Mutational analysis of an antibody Fv designed against a Halomonas TfoX/Sxy family protein

The starting design was an antibody Fv whose heavy chain (HC) and light chain (LC) lay across a helix, a strand and neighbouring loops of a Halomonas TfoX/Sxy family protein. All structures and binding effects were computed and would need confirmation by experiment.

Target sequence: MKQVKHVVLYGVSCAMSVSHELLDFLLDQLAPLGNVSARRMFGSMGVFLDGRMFGILSRENRFYIKTDANNLEKFVEQGCEPFSYWVSQPSGERKQKRLSYYEVPDSALEDQDELMFWARLGVSASMPSG

Starting Fv sequence: VH: QVQLVQSGAEVKKPGASVKVSCKASGYTFTNYYIHWVRQAPGQGLEWMGEIYFNAGFTNYNEKFKSRVTMTRDTSTSTVYMELSSLRSEDTAVYYCARDNIWFPMDLWGQGTTVTVSS VL: DIQMTQSPSSLSASVGDRVTITCRASQGISDELAWYQQKPGKAPKLLIYSASSLQTGVPSRFSGSGSGTDFTFTISSLQPEDIATYYCQQDWDVPLTFGQGTKLEIK

In silico complex, binder last:
């Protein structure tokens, strides 16, 4: 399963074109959620349902799901890592920023039902609390 | 070879709408973003928005969001940009360009001149 | 929105000169910066992506460097065909934004 992604990404082009195949794959797998879209954010691709961001696809081909107090423990128990990126300060120093988004387990990218399980947690976390 | 071919020049009056087409020619990769970028006479480049060709969703620059609509026709490998309520400051060359998601716009159409005058 | 500021806005140089153009982002954008060349009456052409990677088919006299907020574009030995306007563009966040351009002329 991991090799299938590598082969598809590798077989499409040199390393530089691999990521758009993964985005297209994720959009197809997530289509049952509804109006799923993506746009560039933080050097990555934000993934949205009805304009609310619930996921992030990084340039390193890792997929992250929005967490909240209700779902965070599920990600932590799987050993999932949070999304982070670096921002240059005016001083020239670099500062690491973190978002409340955690990488899905590798197995989720191999099983649409599992991917949808994690994705729905992120969709719920993206909803206004009322 | 691989080209983005745009529709021809347009002359419009203030208040009208214009619809510019951009057709992919000579190639088949359909999982690209197609961007629209305009350039007023003597001015720089301004990003108007984008459409993801396969799924058809759009992301617009807030400046144009109320007046721009981007669509595509998968059967003809064509995208369209429609700009309504035209003003004289909308006089510009309008370019389409594709991007490979993680890389910037590597292929551009030839541009479409839109002139808005009374 | 991330604002991109180029310097200088115009420049004259002789064939064979080393030309340097700078671009500053209003916030950190890592290496998510491209450089384009636009000749009069033509569409922009991608020269450099990811701050320093040369696009296929682009002559090696073109180069880019930088990360974070400060970026540099260099032509090591100016050729007559390099007369154009050059733009930087960030692809870190939408809306995608361009620098105002640098018009390069031969003395």
């Amino acid at each position: 399963m991991k090799q299938v992604k590598h082969v598809v990404l590798y077989g499409v082009s040199c390393a530089m074109s691999v990521s758009h195949e993964l985005l297209d794959f994720l959009l197809d797998q997530l289509a049952p959620l509804g109006n799923v879209s993506a746009r560039r954010m933080f050097g990555s691709m934000g993934v949205f349902l009805d304009g609310r961001m619930f996921g992030i696809l990084s340039r390193e081909n890792r997929f992250y799901i929005k967490t909240d107090a209700n779902n965070l423990e599920k990600f932590v128990e799987q050993g999932c890592e949070p999304f982070s990126y670096w921002v240059s300060q005016p001083s020239g120093e670099r500062k690491q920023k973190r978002l409340s988004y955690y990488e899905v387990p590798d197995s989720a990218l191999e099983d649409q039902d599992e991917l949808m399980f994690w994705a729905r947690l992120g969709v719920s976390a993206s909803m206004p609390s009322g | 070879q691989v080209q983005l071919v745009q529709s021809g020049a347009e002359v419009k009056k203030p208040g009208a709408s214009v619809k510019v087409s951009c057709k992919a020619s000579g190639y088949t990769f359909t999982n690209y973003y197609i961007h629209w970028v305009r350039q007023a006479p003597g001015q720089g480049l301004e990003w108007m928005g984008e459409i993801y060709f396969n799924a058809g969703f759009t992301n617009y620059n807030e400046k144009f969001k109320s007046r721009v609509t981007m669509t595509r026709d998968t059967s003809t490998s064509t995208v369209y940009m429609e700009l309504s309520s035209l003003r004289s400051e909308d006089t510009a060359v309008y370019y389409c360009a594709r991007d490979n998601i993680w890389f910037p716009m590597d292929l551009w159409g030839q541009g479409t001149t839109v002139t808005v005058s009374s | 929105d991330i604002q991109m500021t180029q310097s200088p806005s115009s420049l004259s140089a002789s064939v064979g000169d080393r030309v340097t153009i700078t671009c500053r982002a209003s916030q950190g954008i890592s290496d998510e910066l491209a450089w384009y060349q636009q000749k009069p009456g033509k569409a922009p052409k991608l020269l450099i992506y990811s701050a320093s990677s040369l696009q296929t088919g682009v002559p090696s006299r073109f180069s880019g460097s930088g990360s974070g907020t400060d970026f540099t574009f260099t032509i090591s030995s100016l050729q007559p065909e390099d007369i154009a306007t050059y733009y930087c563009q960030q692809d870190w966040d939408v809306p995608l934004t361009f620098g105002q351009g640098t018009k390069l002329e031969i003395k």

Numbering is sequential along each chain, and residues without an HC or LC label belong to the target. HC CDR1 and CDR2 met the helix at His20, Asp24 and Leu27, while HC Trp102 lay against Ser44, Met45 and Arg59. LC CDR3 followed the backbone from Arg40 to Gly43. Each variant was compared with the parent sequence, the best design up to that point.

In a word, the prediction for LC Trp92 to Met with LC Val94 to Glu was worse, and by a wide margin. In the parent, these CDR3 residues hydrogen-bonded to the target backbone, the indole resting on Phe42, Gly43 and Tyr85 and the valine on Arg39. The variant could not be placed reliably. Losing the broad ring or the branched side chain may have loosened this pairing.

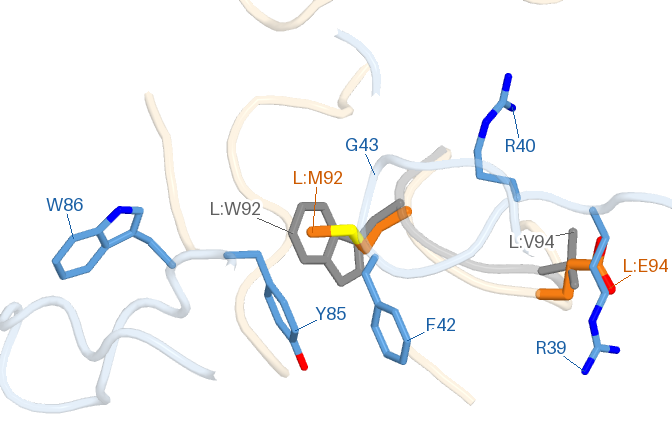
LC Trp92 to Met and LC Val94 to Glu are overlaid on the parent pose near Arg39, Phe42 and Tyr85, with old side chains gray, new ones orange and target residues blue. Only one of the repeated predictions is pictured each time, with dashes for its possible hydrogen bonds; the discussion ignores those that don't recur across predictions.

The computed call for HC Phe57 to Tyr with LC Asp91 to Glu was that binding fell sharply. HC Phe57 in CDR2 had covered Leu27, Ser37 and Ala38, and LC Asp91 in CDR3 had held Arg40. Both mutations added bulk, possibly too much, but no dependable pose emerged to show this.

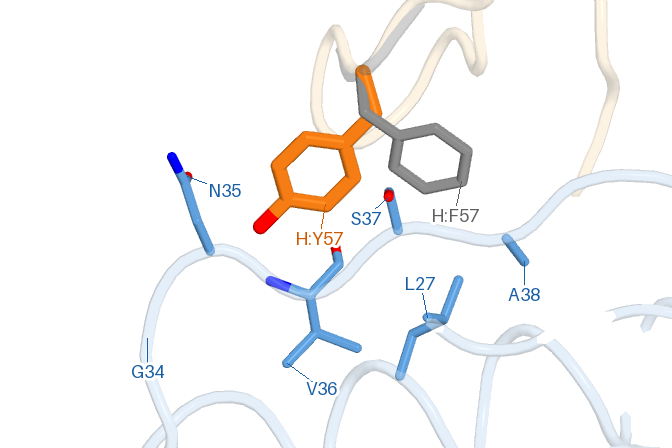
HC Phe57 to Tyr is overlaid on the parent pose beside Leu27, Ser37 and Ala38.

The variant combining HC Asn31 to Gly and HC Phe57 to Leu was predicted to be a much weaker binder than its parent. Glycine removed the CDR1 side chain that had touched His20, and leucine replaced the flat ring over Leu27. Its binding mode was uncertain, leaving the cause unresolved.

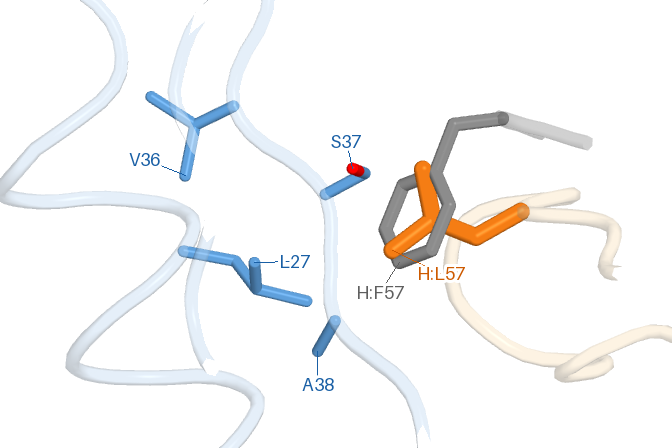
HC Phe57 to Leu is shown with Leu27, Ser37 and Ala38.

With HC Asn31 to Ser and LC Glu32 to Met, the Fv was predicted to hold the target more firmly. Where asparagine had only packed against His20, the small serine also hydrogen-bonded to His20 and Asp24. Methionine, in LC CDR1, gave up a salt bridge to Arg59 but lay against it and Gly43, while LC Asp31 took over the bridge. Either rearrangement could have helped, and both mutations were carried forward.

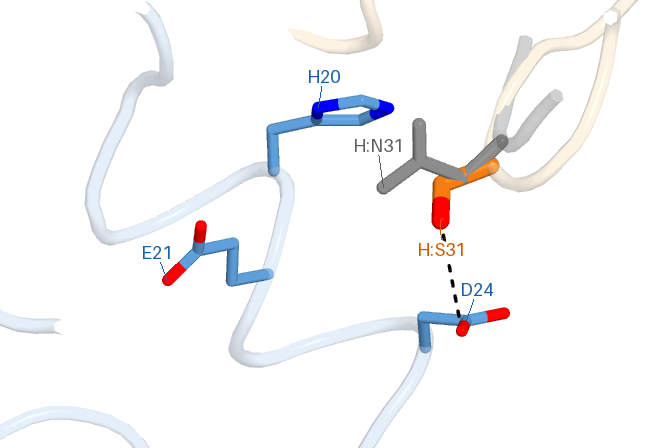
HC Asn31 to Ser is shown with His20, Glu21 and Asp24.

HC Tyr32 to Phe with HC Phe57 to Ile registered as a large predicted regression. HC Tyr32 had leaned on His20 and now lacked its hydroxyl, while isoleucine put a branched chain in place of the ring on Leu27. The complex again had no trustworthy geometry. HC Phe57 was the common element in three such variants, which implicated it without isolating it.

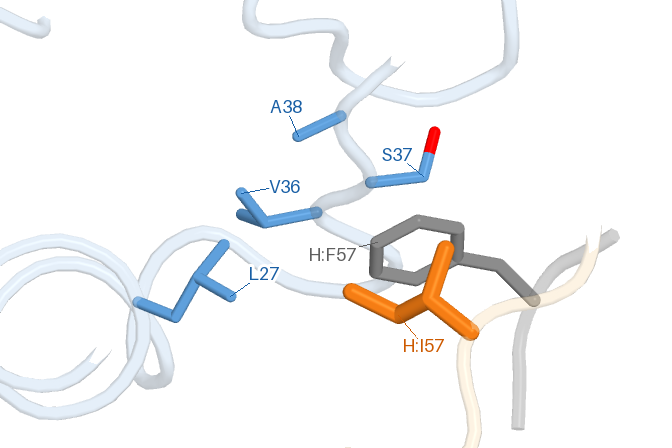
HC Phe57 to Ile is shown with Leu27, Val36 and Ala38.

For HC Asp99 to Glu with LC Asp31 to Gln, predicted binding strength stayed about level. The longer acid in HC CDR3 preserved the salt bridge to Arg40. Glutamine lost the bridge to Arg59, perhaps offset by a restored backbone hydrogen bond from HC Trp102 to that residue. The parent was retained.

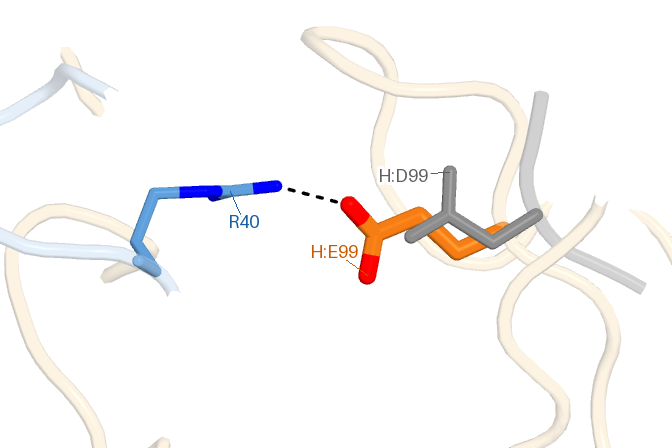
HC Asp99 to Glu is shown with Arg40.

The one-word prediction for HC Asn54 to Ser with LC Asp93 to Asn was better. Serine kept the CDR2 hydrogen bond to Asp24 with a shorter side chain. LC Asp93 had only grazed the target in this parent, whereas asparagine hydrogen-bonded to the Phe42 backbone. A neutral amide, able to donate as well as accept, plausibly suited that loop. Both mutations entered the parent sequence.

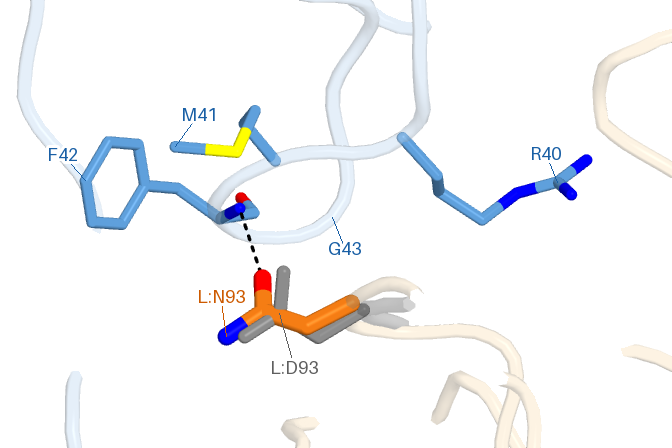
LC Asp93 to Asn is shown with Arg40, Met41, Phe42 and Gly43.

For LC Asp31 to Gln with LC Trp92 to Val, the call was a steep drop in modelled binding. Glutamine again lost the Arg59 bridge, and valine kept neither the packing on Phe42, Gly43 and Tyr85 nor the backbone hydrogen bonds. Because the glutamine had been tolerated in an earlier pairing, removal of the indole was the likelier cause.

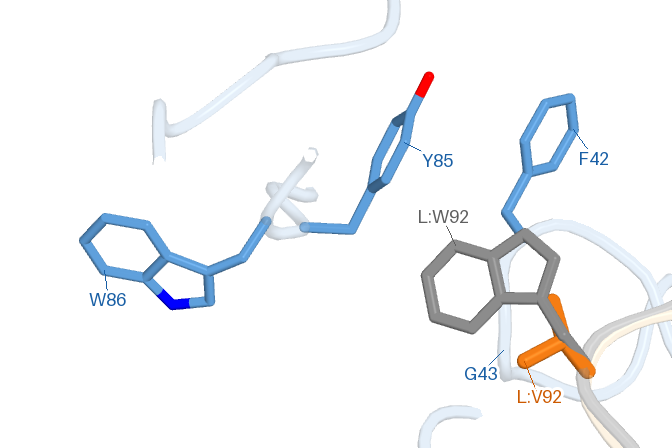
LC Trp92 to Val is shown with Phe42, Gly43 and Tyr85.

Built from the same parent, the variant with HC Tyr52 to Lys and HC Asn59 to Glu was computed to be far weaker. These CDR2 residues formed new salt bridges to Asp24 and Arg39, respectively. However, the tyrosine's packing on Leu27 disappeared, as did hydrogen bonds from HC Asn59 and HC Tyr33 to the Ala38 backbone. Surface charge pairs, which compete with water, apparently could not replace that close fit.

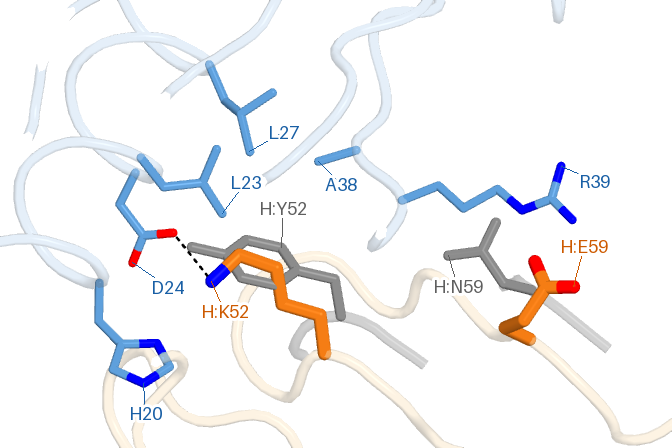
HC Tyr52 to Lys and HC Asn59 to Glu are shown with Asp24, Leu27, Ala38 and Arg39.

With HC Ile101 to Leu and HC Pro104 to Gly, both in CDR3, the modelled hold on the target was firmer. Leucine kept the packing on His20 and Leu23 and reached Ser19, although a backbone hydrogen bond to Arg40 was lost. HC Trp102 gained packing on Arg40 while giving up contacts with Ser19 and Leu57. Neither proline nor glycine steadily touched the target, so any contribution there was probably through loop shape. Both mutations were kept.

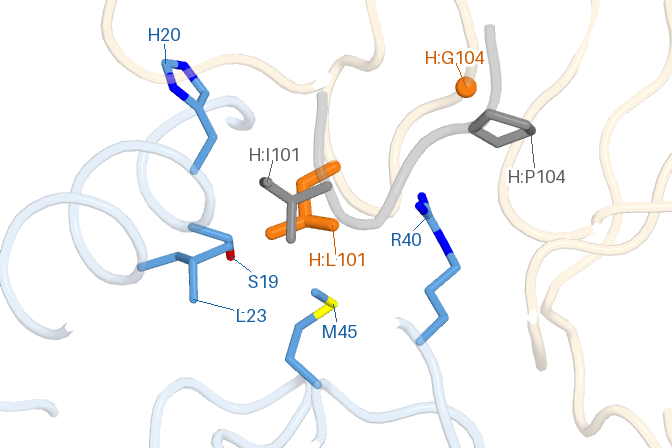
HC Ile101 to Leu and HC Pro104 to Gly are shown with Ser19, His20, Leu23 and Arg40.

HC Tyr32 to Leu with HC Tyr33 to Phe registered little predicted change. Hydrogen bonds from CDR1 to His20 and the Ala38 backbone were lost, but leucine packed on Met16 and His20, and phenylalanine stayed on Met45. Retained packing, with a regained bond from HC Ser31 to Asp24, may have compensated. Neither mutation was adopted.

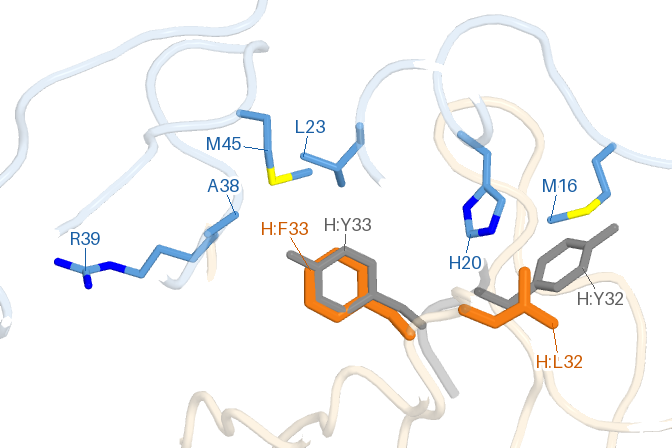
HC Tyr32 to Leu and HC Tyr33 to Phe are shown with Met16, His20, Ala38 and Met45.

For HC Tyr52 to Arg with HC Leu101 to Tyr, expected binding strength shrank greatly. Like lysine, arginine formed a salt bridge to Asp24 and lost Leu27. The new tyrosine kept the leucine's helix contacts and added a backbone hydrogen bond to Arg40, but HC Trp102 no longer packed on that residue. Loss of the HC Tyr52 ring was a plausible cause, although crowding from HC Tyr101 could not be excluded.

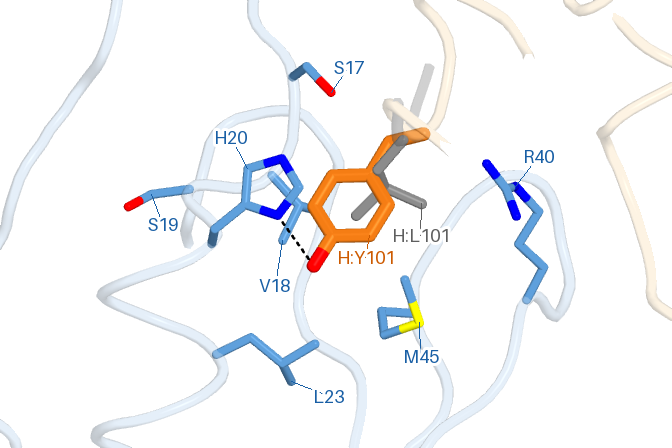
HC Leu101 to Tyr is shown with Ser19, His20, Leu23 and Arg40.

Summed up briefly, the prediction for LC Met32 to Glu with LC Asn93 to Asp was much worse. Both restored starting residues. Glutamate regained its Arg59 salt bridge, but aspartate lost the hydrogen bond to Phe42, and LC Asp91, LC Val94 and HC Trp102 each lost an interaction with Arg40. Added negative charge in an already acidic region may have disturbed the fit.

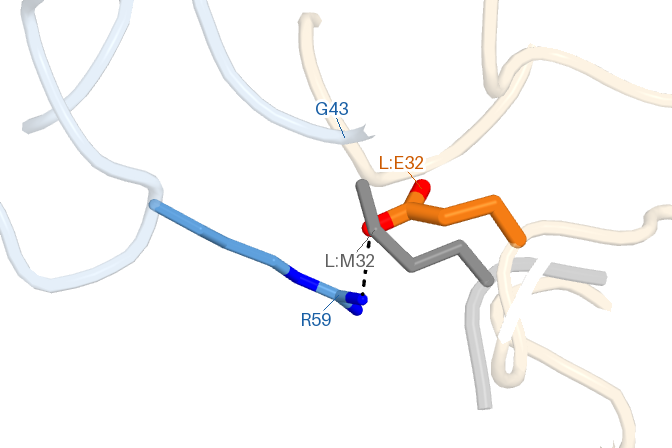
LC Met32 to Glu is shown with Gly43 and Arg59.

The computed call for HC Thr30 to Val with HC Phe103 to Ile was that binding stayed essentially flat. The CDR1 threonine had only brushed Asp24, and the CDR3 phenylalanine had rested on Met16. Neither replacement made lasting contact, suggesting that both interactions were peripheral. The parent stood.

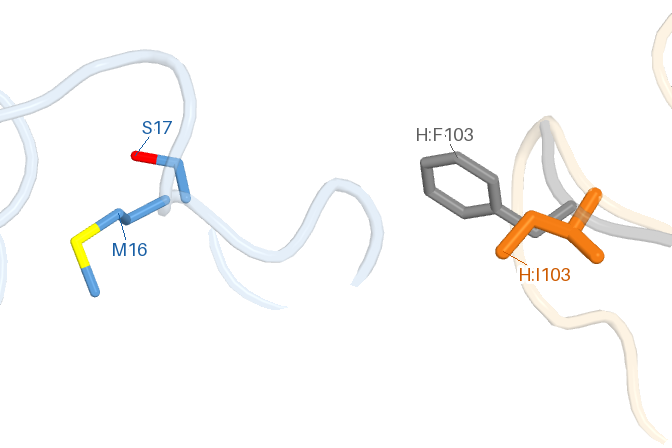
HC Phe103 to Ile is shown with Met16 and Ser17.

The variant carrying LC Gly28 to Trp and LC Asp91 to Gly was predicted to be by far the weaker binder. In CDR1, tryptophan packed on Trp86 and Val87 but lost the glycine's backbone hydrogen bond to Ser88. LC Gly91 gave up the salt bridge, hydrogen bond and packing with Arg40. The new hydrophobic contact evidently did not repay these losses.

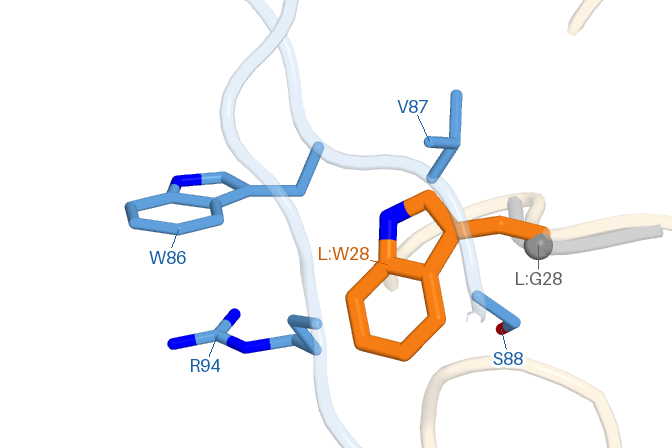
LC Gly28 to Trp is shown with Trp86, Val87 and Ser88.

With HC Phe57 to Glu and LC Trp92 to Lys, the Fv was expected to hold the target far less firmly. Flexible, charged side chains replaced the rings that had covered Leu27 and Ala38 on one side and Phe42 and Tyr85 on the other. No credible complex was obtained, consistent with both patches preferring nonpolar partners.

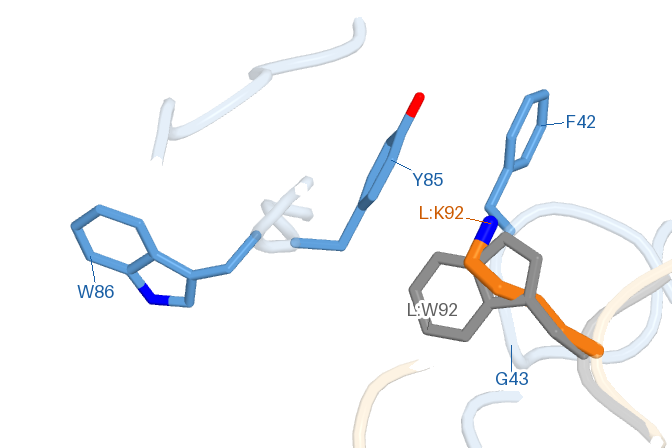
LC Trp92 to Lys is overlaid on the parent pose beside Phe42, Gly43 and Tyr85.

The best design carried HC Ser31, HC Ser54, HC Leu101, HC Gly104, LC Met32 and LC Asn93. It was predicted to bind far better than the starting Fv, and its interface was modelled with confidence.

Final Fv sequence: VH: QVQLVQSGAEVKKPGASVKVSCKASGYTFTSYYIHWVRQAPGQGLEWMGEIYFSAGFTNYNEKFKSRVTMTRDTSTSTVYMELSSLRSEDTAVYYCARDNLWFGMDLWGQGTTVTVSS VL: DIQMTQSPSSLSASVGDRVTITCRASQGISDMLAWYQQKPGKAPKLLIYSASSLQTGVPSRFSGSGSGTDFTFTISSLQPEDIATYYCQQDWNVPLTFGQGTKLEIK

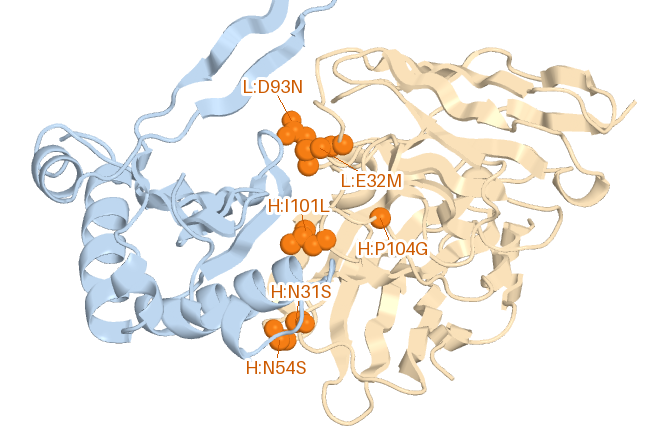
The final complex is shown with the target pale blue, the Fv pale orange and side chains that differ from the start as orange spheres.

Because mutations were made in pairs, individual preferences remained inferences. The predictions favored aromatic cover on two patches: HC Tyr52 and HC Phe57 around Leu27, and LC Trp92 over Phe42, Gly43 and Tyr85. Between them, they favored HC Trp102 against Met45 and Arg59, and acids around Arg40, with Asp at LC position 91 and Asp or Glu at HC position 99. The helix suited small hydroxyl side chains near Asp24 and leucine against His20 and Leu23. Neutral LC Met32 and LC Asn93 were preferred together over acids, while HC positions 30, 32, 33 and 103 tolerated some nonpolar replacements. The predictions argued against trading the key rings for salt bridges, against even conservative changes to HC Phe57, and against disturbing LC CDR3 along Arg40 to Gly43.